The target was a short-chain dehydrogenase-reductase protein from Alphaproteobacteria.

Target sequence: MPEDMNEAVSDILESGGDSLPDDIMVAAVENYVKHFNNGDYEGVTDLFAEKATVEDPIGTPIKNGKAEIKEFYKMSTQLGAQLALNGPVRAATNAAAFAFSVTTQSPQGNIQVDVIDTFKFDAEGKVTEMCAYWGQLNVKM

Starting antibody Fv, with its heavy chain (HC) and light chain (LC) each numbered sequentially: VH: QVQLVQSGAEVKKPGASVKVSCKASGYYNPYPNDHWVRQAPGQGLEWMGYIDPYNGDTKYNEKFRGKATMTSDTSASTAYMELSSLRSDDTAVYYCARSFLLRYPLAYWGQGTTVTVSS VL: DIVMTQSPSTLSASVGDRVTITCKASQDISKWVAWYQQKPGKAPKLLISDASRLASGVPSRFSGSGSGTEFTLTISSLQPDDFATYFCQQFSSTPLTFGQGTKLEIK

Structure prediction before any mutation:
Amino acid sequence: MPEDMNEAVSDILESGGDSLPDDIMVAAVENYVKHFNNGDYEGVTDLFAEKATVEDPIGTPIKNGKAEIKEFYKMSTQLGAQLALNGPVRAATNAAAFAFSVTTQSPQGNIQVDVIDTFKFDAEGKVTEMCAYWGQLNVKM
Amino acid sequence: QVQLVQSGAEVKKPGASVKVSCKASGYYNPYPNDHWVRQAPGQGLEWMGYIDPYNGDTKYNEKFRGKATMTSDTSASTAYMELSSLRSDDTAVYYCARSFLLRYPLAYWGQGTTVTVSS
Amino acid sequence: DIVMTQSPSTLSASVGDRVTITCKASQDISKWVAWYQQKPGKAPKLLISDASRLASGVPSRFSGSGSGTEFTLTISSLQPDDFATYFCQQFSSTPLTFGQGTKLEIK
Repeated sequence: MPEDMNEAVSDILESGGDSLPDDIMVAAVENYVKHFNNGDYEGVTDLFAEKATVEDPIGTPIKNGKAEIKEFYKMSTQLGAQLALNGPVRAATNAAAFAFSVTTQSPQGNIQVDVIDTFKFDAEGKVTEMCAYWGQLNVKM
Repeated sequence: QVQLVQSGAEVKKPGASVKVSCKASGYYNPYPNDHWVRQAPGQGLEWMGYIDPYNGDTKYNEKFRGKATMTSDTSASTAYMELSSLRSDDTAVYYCARSFLLRYPLAYWGQGTTVTVSS
Repeated sequence: DIVMTQSPSTLSASVGDRVTITCKASQDISKWVAWYQQKPGKAPKLLISDASRLASGVPSRFSGSGSGTEFTLTISSLQPDDFATYFCQQFSSTPLTFGQGTKLEIK
């Protein structure tokens, strides 16, 4: 029985053709969090492909290309926010998804935002598309 | 680059109303608040309130409750402030400004809209 | 409402001078102060937030300090572009309130 399940899972994964190694995608997510938490918005931006997109949160205007992405992270890292991963990074094929919490100080106390991001990658391991999932119900004071 | 572009100057008579617009362009980031700030001729700055453009939540300075009404149109990326029952002492420049993540330093400012109330 | 009291109301200075503007809050507001520069006919421009955090693109000759009830804005070597009116603003609680302003004039 365990060996039959292993074979079924292996067959599913082999049907996926074009993929990046999982550890490259996991490292990109971990580097994203590390650079952000250090205020290193240039390090965050360097993870992205030249014509990448950021939609954060979903439903707001897309930041197109590294110049707009850099301005977005330059401002957001200046708000004193800290990111903490919640559980493992999920990675498959050429995409990753990860849950995390954003915390920042305000006059009314600490603010926490619970977020899920998705990354899509090119063959060189650069992020080509980032989407952030969060809304009003995810903001806690 | 974020830009806040406001509607043009208005001349009104006492008792009228006026609606000032503030269009945001250039980028978006999480949880903006759109503030309105008044500056009477030769005077300092006076905070009127803010609106969250995505859920419509507002906070008014009590001095302007009933005088000012703040609304937003997310599809047009535009905030509005309507002043009702205008009096001559409502003559001022009205600025929109934007803050982020429930923190209220006003990082971006519109160019201002002059409202003149005269009989 | 938290009252922000600036001093001086007017300051005359020459290019190259070091100038200091003080703002006092009517109660403890921790670090929750911003500073703005305003030139005639223009919107205010954010210089400093969180008492000492320099805003993006603002020259390093500007600095802020303070905590609690007393805050300062310092210009280390005054330039011609710095002649303007300066406002402090608390954002500890609503209503947000500004100081009355300090007009920095050329001597």

All structures and binding effects described here were inferred by computation, not measured.

The first candidate, HC p.Pro30Phe, seemed in the prediction to help binding. In CDR-H1, HC Pro30 had rested against target Trp134, and the phenylalanine kept that partner. The contacts alone therefore did not explain the gain, although a broad aromatic ring plausibly covered more nonpolar surface than the compact proline could. This candidate became the template, the best design so far, on which the next swaps were made.

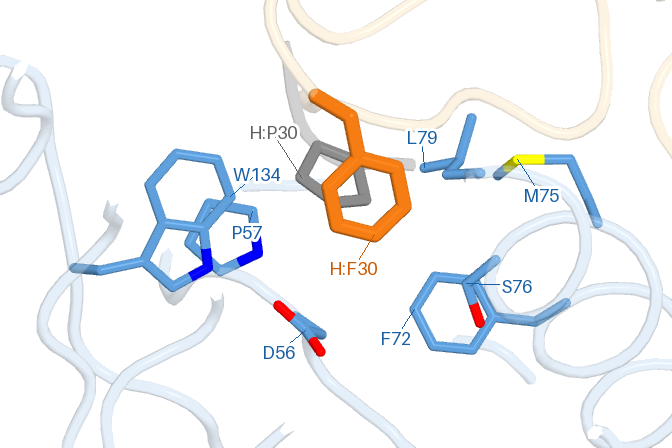
HC p.Pro30Phe, with the old side chain in gray, the new one in orange, and target residues including Phe72, Leu79 and Trp134 in blue. Throughout, dashed lines are the polar contacts of just the one model drawn; the text counts only contacts that most of the models share.

HC p.Phe100Ser/LC p.Arg53Ser was predicted to weaken binding. HC Phe100, in CDR-H3, had lain against target Met75, while LC Arg53, in CDR-L2, had only grazed target Gln78 and Gly80. Neither serine held a lasting contact, and a new one between HC Leu102 and target Ile111 did not make up the difference. Uncovering the hydrophobic methionine was a likely cost, but the paired swaps could not be judged separately. Both were dropped.

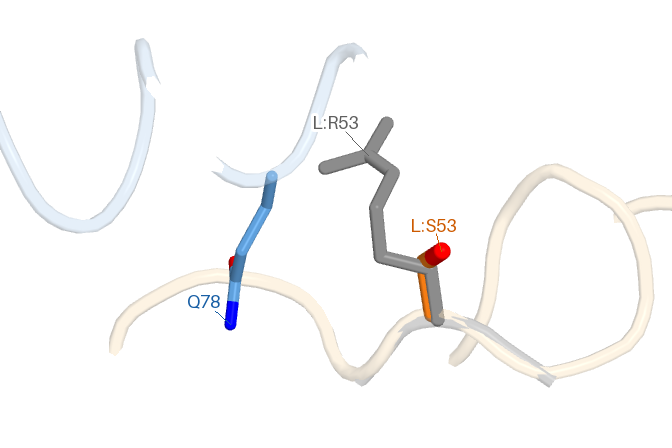
LC p.Arg53Ser beside target Gln78, with the old binder overlaid on the new pose.

The HC p.Tyr31Leu/HC p.Leu101Phe candidate was expected to be better able to bind the target. In CDR-H1, HC Tyr31 had met target Gln136 and Val139, whereas the leucine sat against target Trp134 and Val139, a more uniformly nonpolar setting. In CDR-H3, HC Leu101 had just skimmed target Leu79, Thr104 and Ile111, and the phenylalanine settled among target Leu79, Ala81, Val102 and Thr104. The larger ring appeared to fill a space between the target's helix and a strand. Either swap could have contributed, and both entered the template.

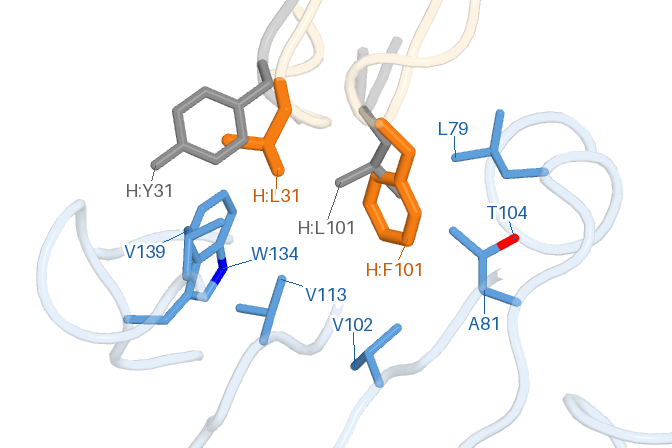
HC p.Tyr31Leu/HC p.Leu101Phe among target residues including Leu79, Ala81, Val102, Thr104, Trp134 and Val139.

Modelled binding after HC p.Tyr28Phe/LC p.Trp32Tyr was about on par with that of the template. HC Tyr28, in CDR-H1, had contacted target Lys63, Phe72 and Met75. Without its hydroxyl, the ring left the lysine and lay along target Phe72, Met75, Ser76 and Leu79. In CDR-L1, LC Trp32 had covered target Gln105, Ser106 and Pro107, but the smaller tyrosine no longer reached the glutamine.

Nearby, HC Tyr27 gained a backbone hydrogen bond to target Lys63, HC Phe101 reached target Thr103, and HC Phe30 let go of target Phe72 and Ser76. A level result from a pair could mean either that both swaps were neutral or that their effects cancelled. The template stayed as it was.

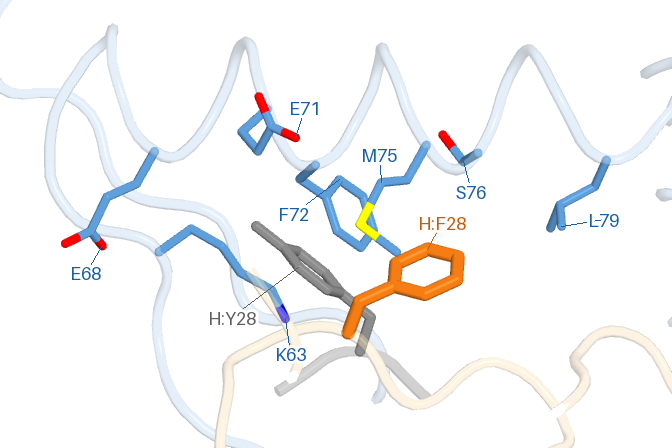
HC p.Tyr28Phe with target residues including Lys63, Phe72, Met75, Ser76 and Leu79.

According to the prediction, the HC p.Leu102Phe candidate bound much as the template did. HC Leu102, in CDR-H3, had made only glancing contact with target Ile111 and Met141, and the phenylalanine pressed more closely against both. The chemistry was compatible, yet the fuller contact brought no clear benefit, so the leucine was retained.

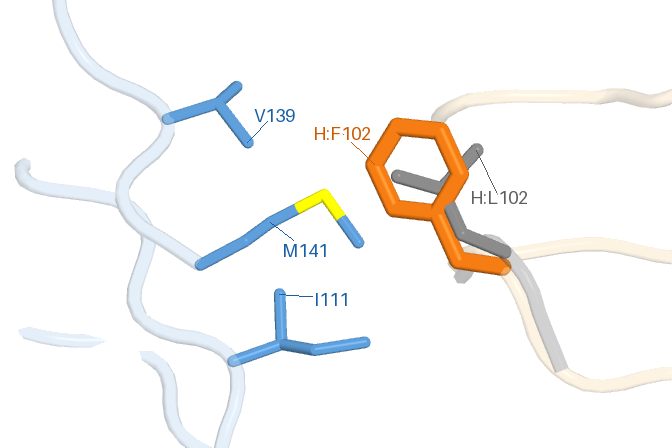
HC p.Leu102Phe near target Ile111, Val139 and Met141.

HC p.Leu102Met, at the same position, seemed to matter little for computed binding. The flexible methionine also turned the leucine's light touch on target Ile111 and Met141 into closer packing. With branched, aromatic and unbranched side chains faring alike, this site appeared to accept various hydrophobic shapes without rewarding any of them. The swap was not kept.

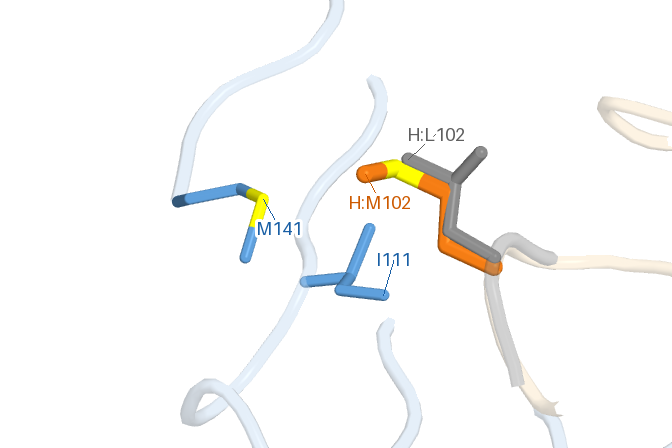
HC p.Leu102Met beside target Ile111 and Met141.

HC p.Phe101Val weakened predicted binding. The phenylalanine had nestled among target Leu79, Ala81, Val102 and Thr104, whereas the short valine merely brushed target Ile111. The change also spread to CDR-H1, where HC Phe30 lost its hold on target Phe72, Ser76 and Leu79. Because valine is itself nonpolar, hydrophobicity alone seemed insufficient here. Together with the sparse contacts of the original leucine, the result suggested that the position needed the reach and breadth of a ring. HC Phe101 stayed.

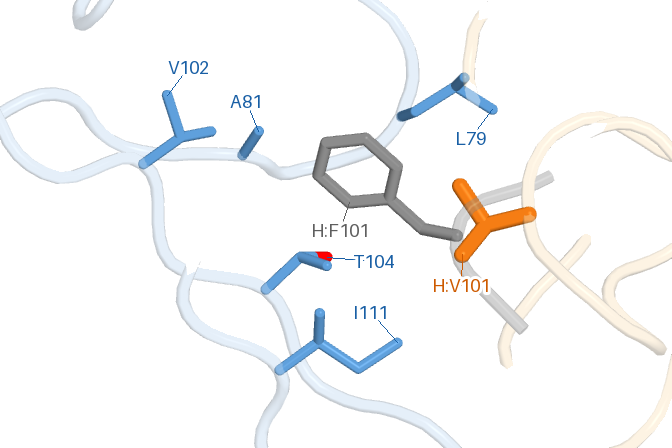
HC p.Phe101Val with target Leu79, Ala81, Val102, Thr104 and Ile111.

Made on its own, HC p.Tyr28Phe was expected to leave the antibody better able to bind. The ring again gave up target Lys63, kept target Phe72 and Met75, and added target Ser76 and Leu79, while HC Phe30 withdrew from target Phe72, Ser76 and Leu79. Removing the hydroxyl, which is costly to bury without a partner, probably let HC Phe28 lie along this largely nonpolar helix face. The swap joined the template. Since the earlier pairing had started from the same design, the comparison also implied that LC p.Trp32Tyr had offset this benefit.

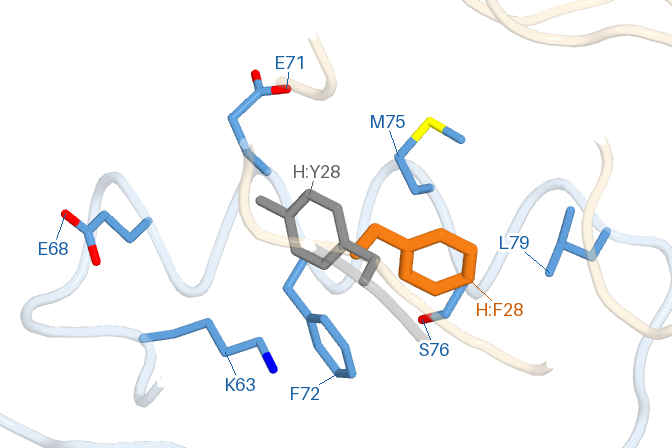
HC p.Tyr28Phe alongside target Lys63 and helix residues including Phe72, Met75, Ser76 and Leu79.

Computed binding after LC p.Phe91Pro was far worse than that of the template. LC Phe91, in CDR-L3, had only skirted target Pro107, and the new proline actually sat closer to it. In CDR-H3, HC Arg103 gained contact with target Gln108, as did HC Tyr104 with target Pro107. However, HC Phe101 lost target Ala81 and Val102, and HC Arg103 lost its hydrogen bond to the backbone of target Gln105.

Proline restricts the backbone and lacks an amide hydrogen, so it may have reshaped CDR-L3 and disturbed the neighboring CDR-H3. The contacts lost at a distance apparently mattered more than those gained, and the swap was discarded.

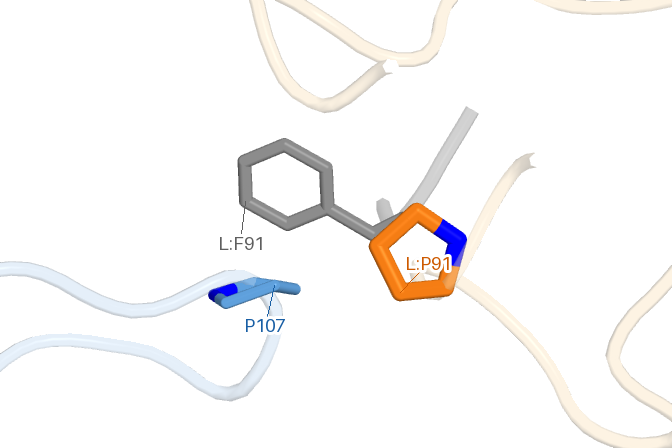
LC p.Phe91Pro beside target Pro107.

For HC p.Tyr54Glu, the predicted effect on binding was roughly neutral. Neither the tyrosine nor the glutamate at this CDR-H2 position engaged the target consistently, which probably explained why so large a chemical change was tolerated. A hydrogen bond appeared elsewhere, between LC Arg53 and the backbone of target Gln78, without an evident advantage. The template kept its tyrosine.

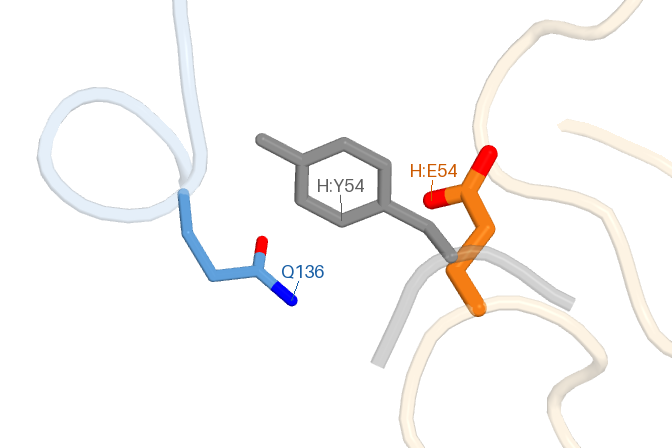
HC p.Tyr54Glu shown with target Gln136.

HC p.Phe100Leu seemed to hurt modelled binding. The phenylalanine had spanned target Met75 and Leu79 on the helix, but the leucine held only the latter. This single swap pointed to the value of a ring against the methionine, whose polarizable sulfur pairs well with aromatic faces. That reading also fitted the earlier candidate with serine here, which had lost the same contact. HC Phe100 was retained.

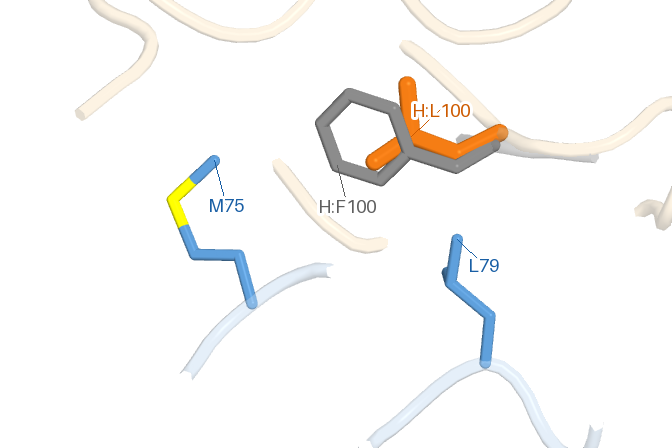
HC p.Phe100Leu next to target Met75 and Leu79.

HC p.Tyr27Gln/HC p.Arg103Thr greatly weakened predicted binding. HC Tyr27, in CDR-H1, had leaned on target Lys63 and Glu68, while the glutamine scarcely reached the lysine. HC Arg103 had lain against target Thr104 and hydrogen-bonded to the backbone of target Gln105, while the much shorter threonine only grazed target Gln108.

The antibody also shifted on the target. HC Phe28 came away from target Met75, Ser76 and Leu79, although HC Phe30 picked up the last of these. The replaced residues may have braced separate parts of the interface, but their shares of the loss could not be told apart. Neither swap was carried forward.

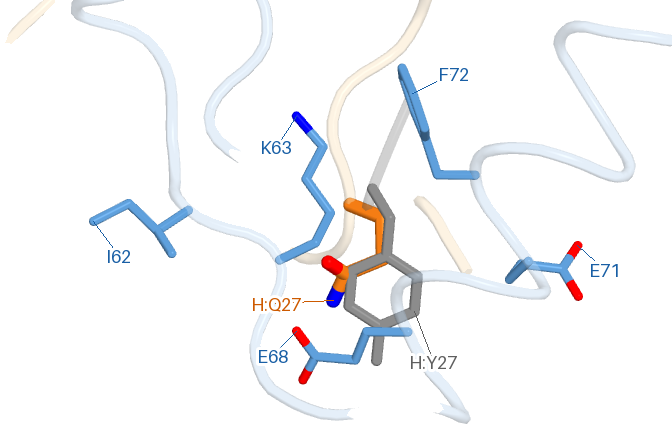
HC p.Tyr27Gln with target residues including Lys63, Glu68 and Phe72.

According to the prediction, the LC p.Trp32Met candidate bound far worse than the template. The tryptophan had stretched across the target's Gln105, Ser106 and Pro107. With methionine in its place, the antibody could not be positioned reliably on the target, so no new contacts could be described. A broad, rigid indole makes a good platform for a proline-containing loop, and a slender, flexible chain presumably could not supply one. The tryptophan stayed.

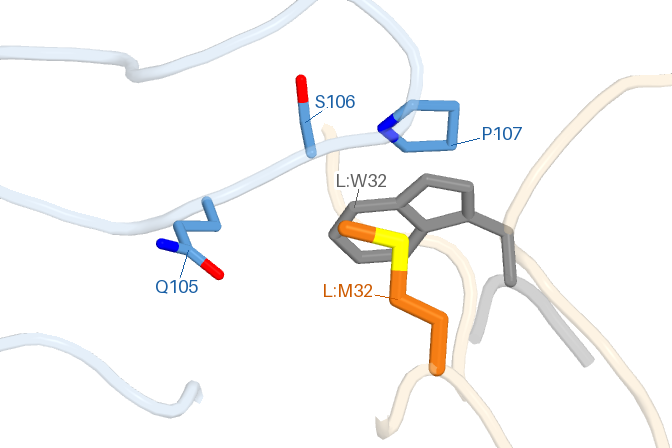
LC p.Trp32Met with target Gln105, Ser106 and Pro107.

For HC p.Tyr108Leu/LC p.Trp32Val, the computed effect was strongly unfavorable. In the template, HC Tyr108 of CDR-H3 had rested on target Met75, and LC Trp32 on target Gln105, Ser106 and Pro107. Once both rings were replaced by smaller aliphatic groups, no trustworthy bound arrangement emerged. The preceding candidate suggested that losing the tryptophan could have been enough, which left the cost of the HC swap unknown. Both were set aside.

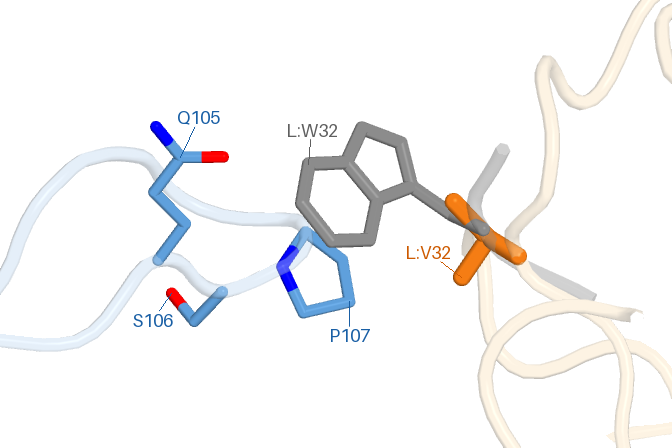
LC p.Trp32Val with target Gln105, Ser106 and Pro107.

LC p.Phe91Val/LC p.Ser92Phe seemed to make little difference to predicted binding. The valine touched target Pro107 as lightly as LC Phe91 had. Next to it in CDR-L3, LC Phe92 added contact with the same proline and preserved the serine's hydrogen bond to target Gln108, a backbone bond that needed no particular side chain. LC Ser56 also gained a backbone hydrogen bond to target Gln78.

The pair was not adopted. Its tolerance of valine hinted that the earlier trouble at LC position 91 came from proline itself more than from losing the ring, though compensation by LC Phe92 remained possible.

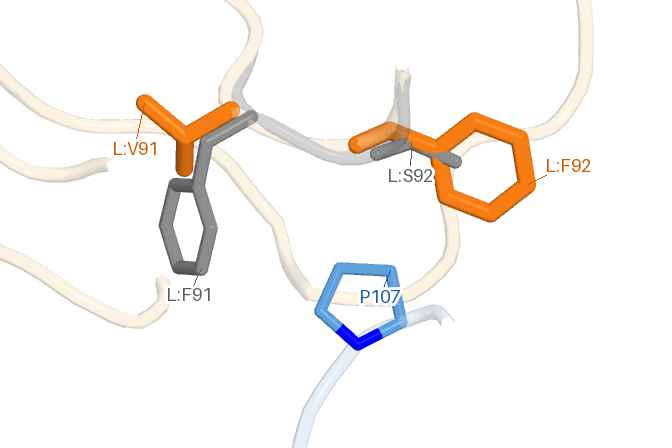
LC p.Phe91Val/LC p.Ser92Phe around target Pro107.

HC p.Phe30Tyr/LC p.Arg53His was computed to weaken binding. In this template, HC Phe30 had sat against target Val113 and Trp134. The tyrosine kept the tryptophan but left the valine, contacting target Phe72 and Asp56 and hydrogen-bonding to the aspartate. The histidine lost the faint contacts of LC Arg53 with target Gln78 and Gly80, and HC Phe101 slipped away from target Ala81 and Ile111. The new hydrogen bond may not have repaid the disturbed nonpolar packing, although neither swap was tested alone. The template was unchanged.

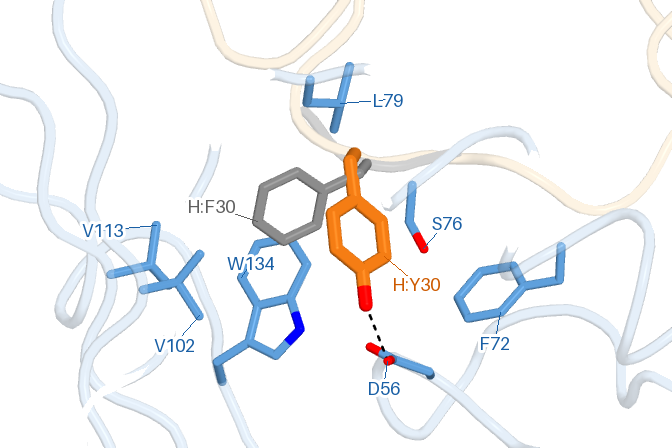
HC p.Phe30Tyr among target residues including Asp56, Phe72, Val113 and Trp134.

The HC p.Phe28Tyr/LC p.Ser92Tyr candidate was expected to be less able to bind the target. HC Phe28 had lined target Phe72, Met75, Ser76 and Leu79, but the restored tyrosine found no stable partner. HC Phe30 moved onto target Phe72, Met75 and Ser76 at the expense of target Trp134, and HC Phe101 lost target Ile111. LC Tyr92 simply maintained the backbone hydrogen bond to target Gln108. The HC swap was the likelier cause, because it reversed a change that had helped in isolation. Neither was kept.

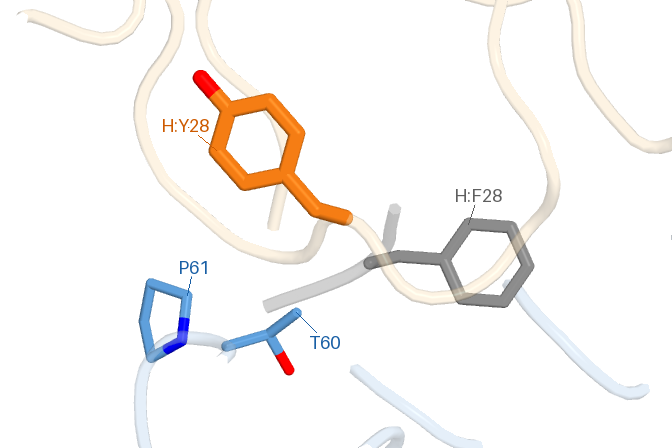
HC p.Phe28Tyr near target Thr60 and Pro61, with the old binder overlaid on the new pose.

The best design overall was the template carrying HC p.Tyr28Phe/HC p.Pro30Phe/HC p.Tyr31Leu/HC p.Leu101Phe, with the LC unchanged. It was predicted to bind far better than the starting antibody, and its interface was modelled with moderate confidence.

Final sequence: VH: QVQLVQSGAEVKKPGASVKVSCKASGYFNFLPNDHWVRQAPGQGLEWMGYIDPYNGDTKYNEKFRGKATMTSDTSASTAYMELSSLRSDDTAVYYCARSFFLRYPLAYWGQGTTVTVSS VL: DIVMTQSPSTLSASVGDRVTITCKASQDISKWVAWYQQKPGKAPKLLISDASRLASGVPSRFSGSGSGTEFTLTISSLQPDDFATYFCQQFSSTPLTFGQGTKLEIK

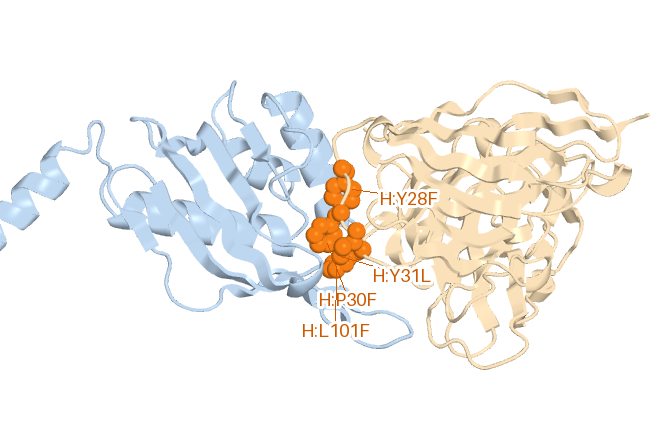
The whole final complex, with the target in pale blue, the antibody in pale orange, and side chains that differ from the start as orange spheres.

Against this target, the predictions favored a nonpolar, largely aromatic surface built from CDR-H1 and CDR-H3. HC Phe28 and HC Phe100, accompanied by HC Tyr108, covered the target helix around Met75 and Leu79, while HC Phe101 reached from that helix to the target strands bearing Val102, Thr104, Ile111 and Val113. HC Phe30 and HC Leu31 met the patch around target Trp134, although the leucine's contribution was never isolated. The predictions also favored keeping the broad ring of LC Trp32 against target Gln105 to Pro107. On the weaker evidence of a paired swap, they favored HC Tyr27 beside target Lys63 and Glu68, and a long hydrogen-bond donor, HC Arg103, at the backbone of target Gln105.

The changes to avoid, by the same predictions, were smaller side chains at HC positions 100 and 101 or LC position 32, proline at LC position 91, and a ring hydroxyl at HC position 28 and possibly 30. The swaps tried at HC positions 54 and 102 offered little, and added bulk at LC position 92 showed no benefit in the pairs tested. Extra contacts at such tolerant sites appeared to be worth less than keeping the central rings seated on the target's hydrophobic surface.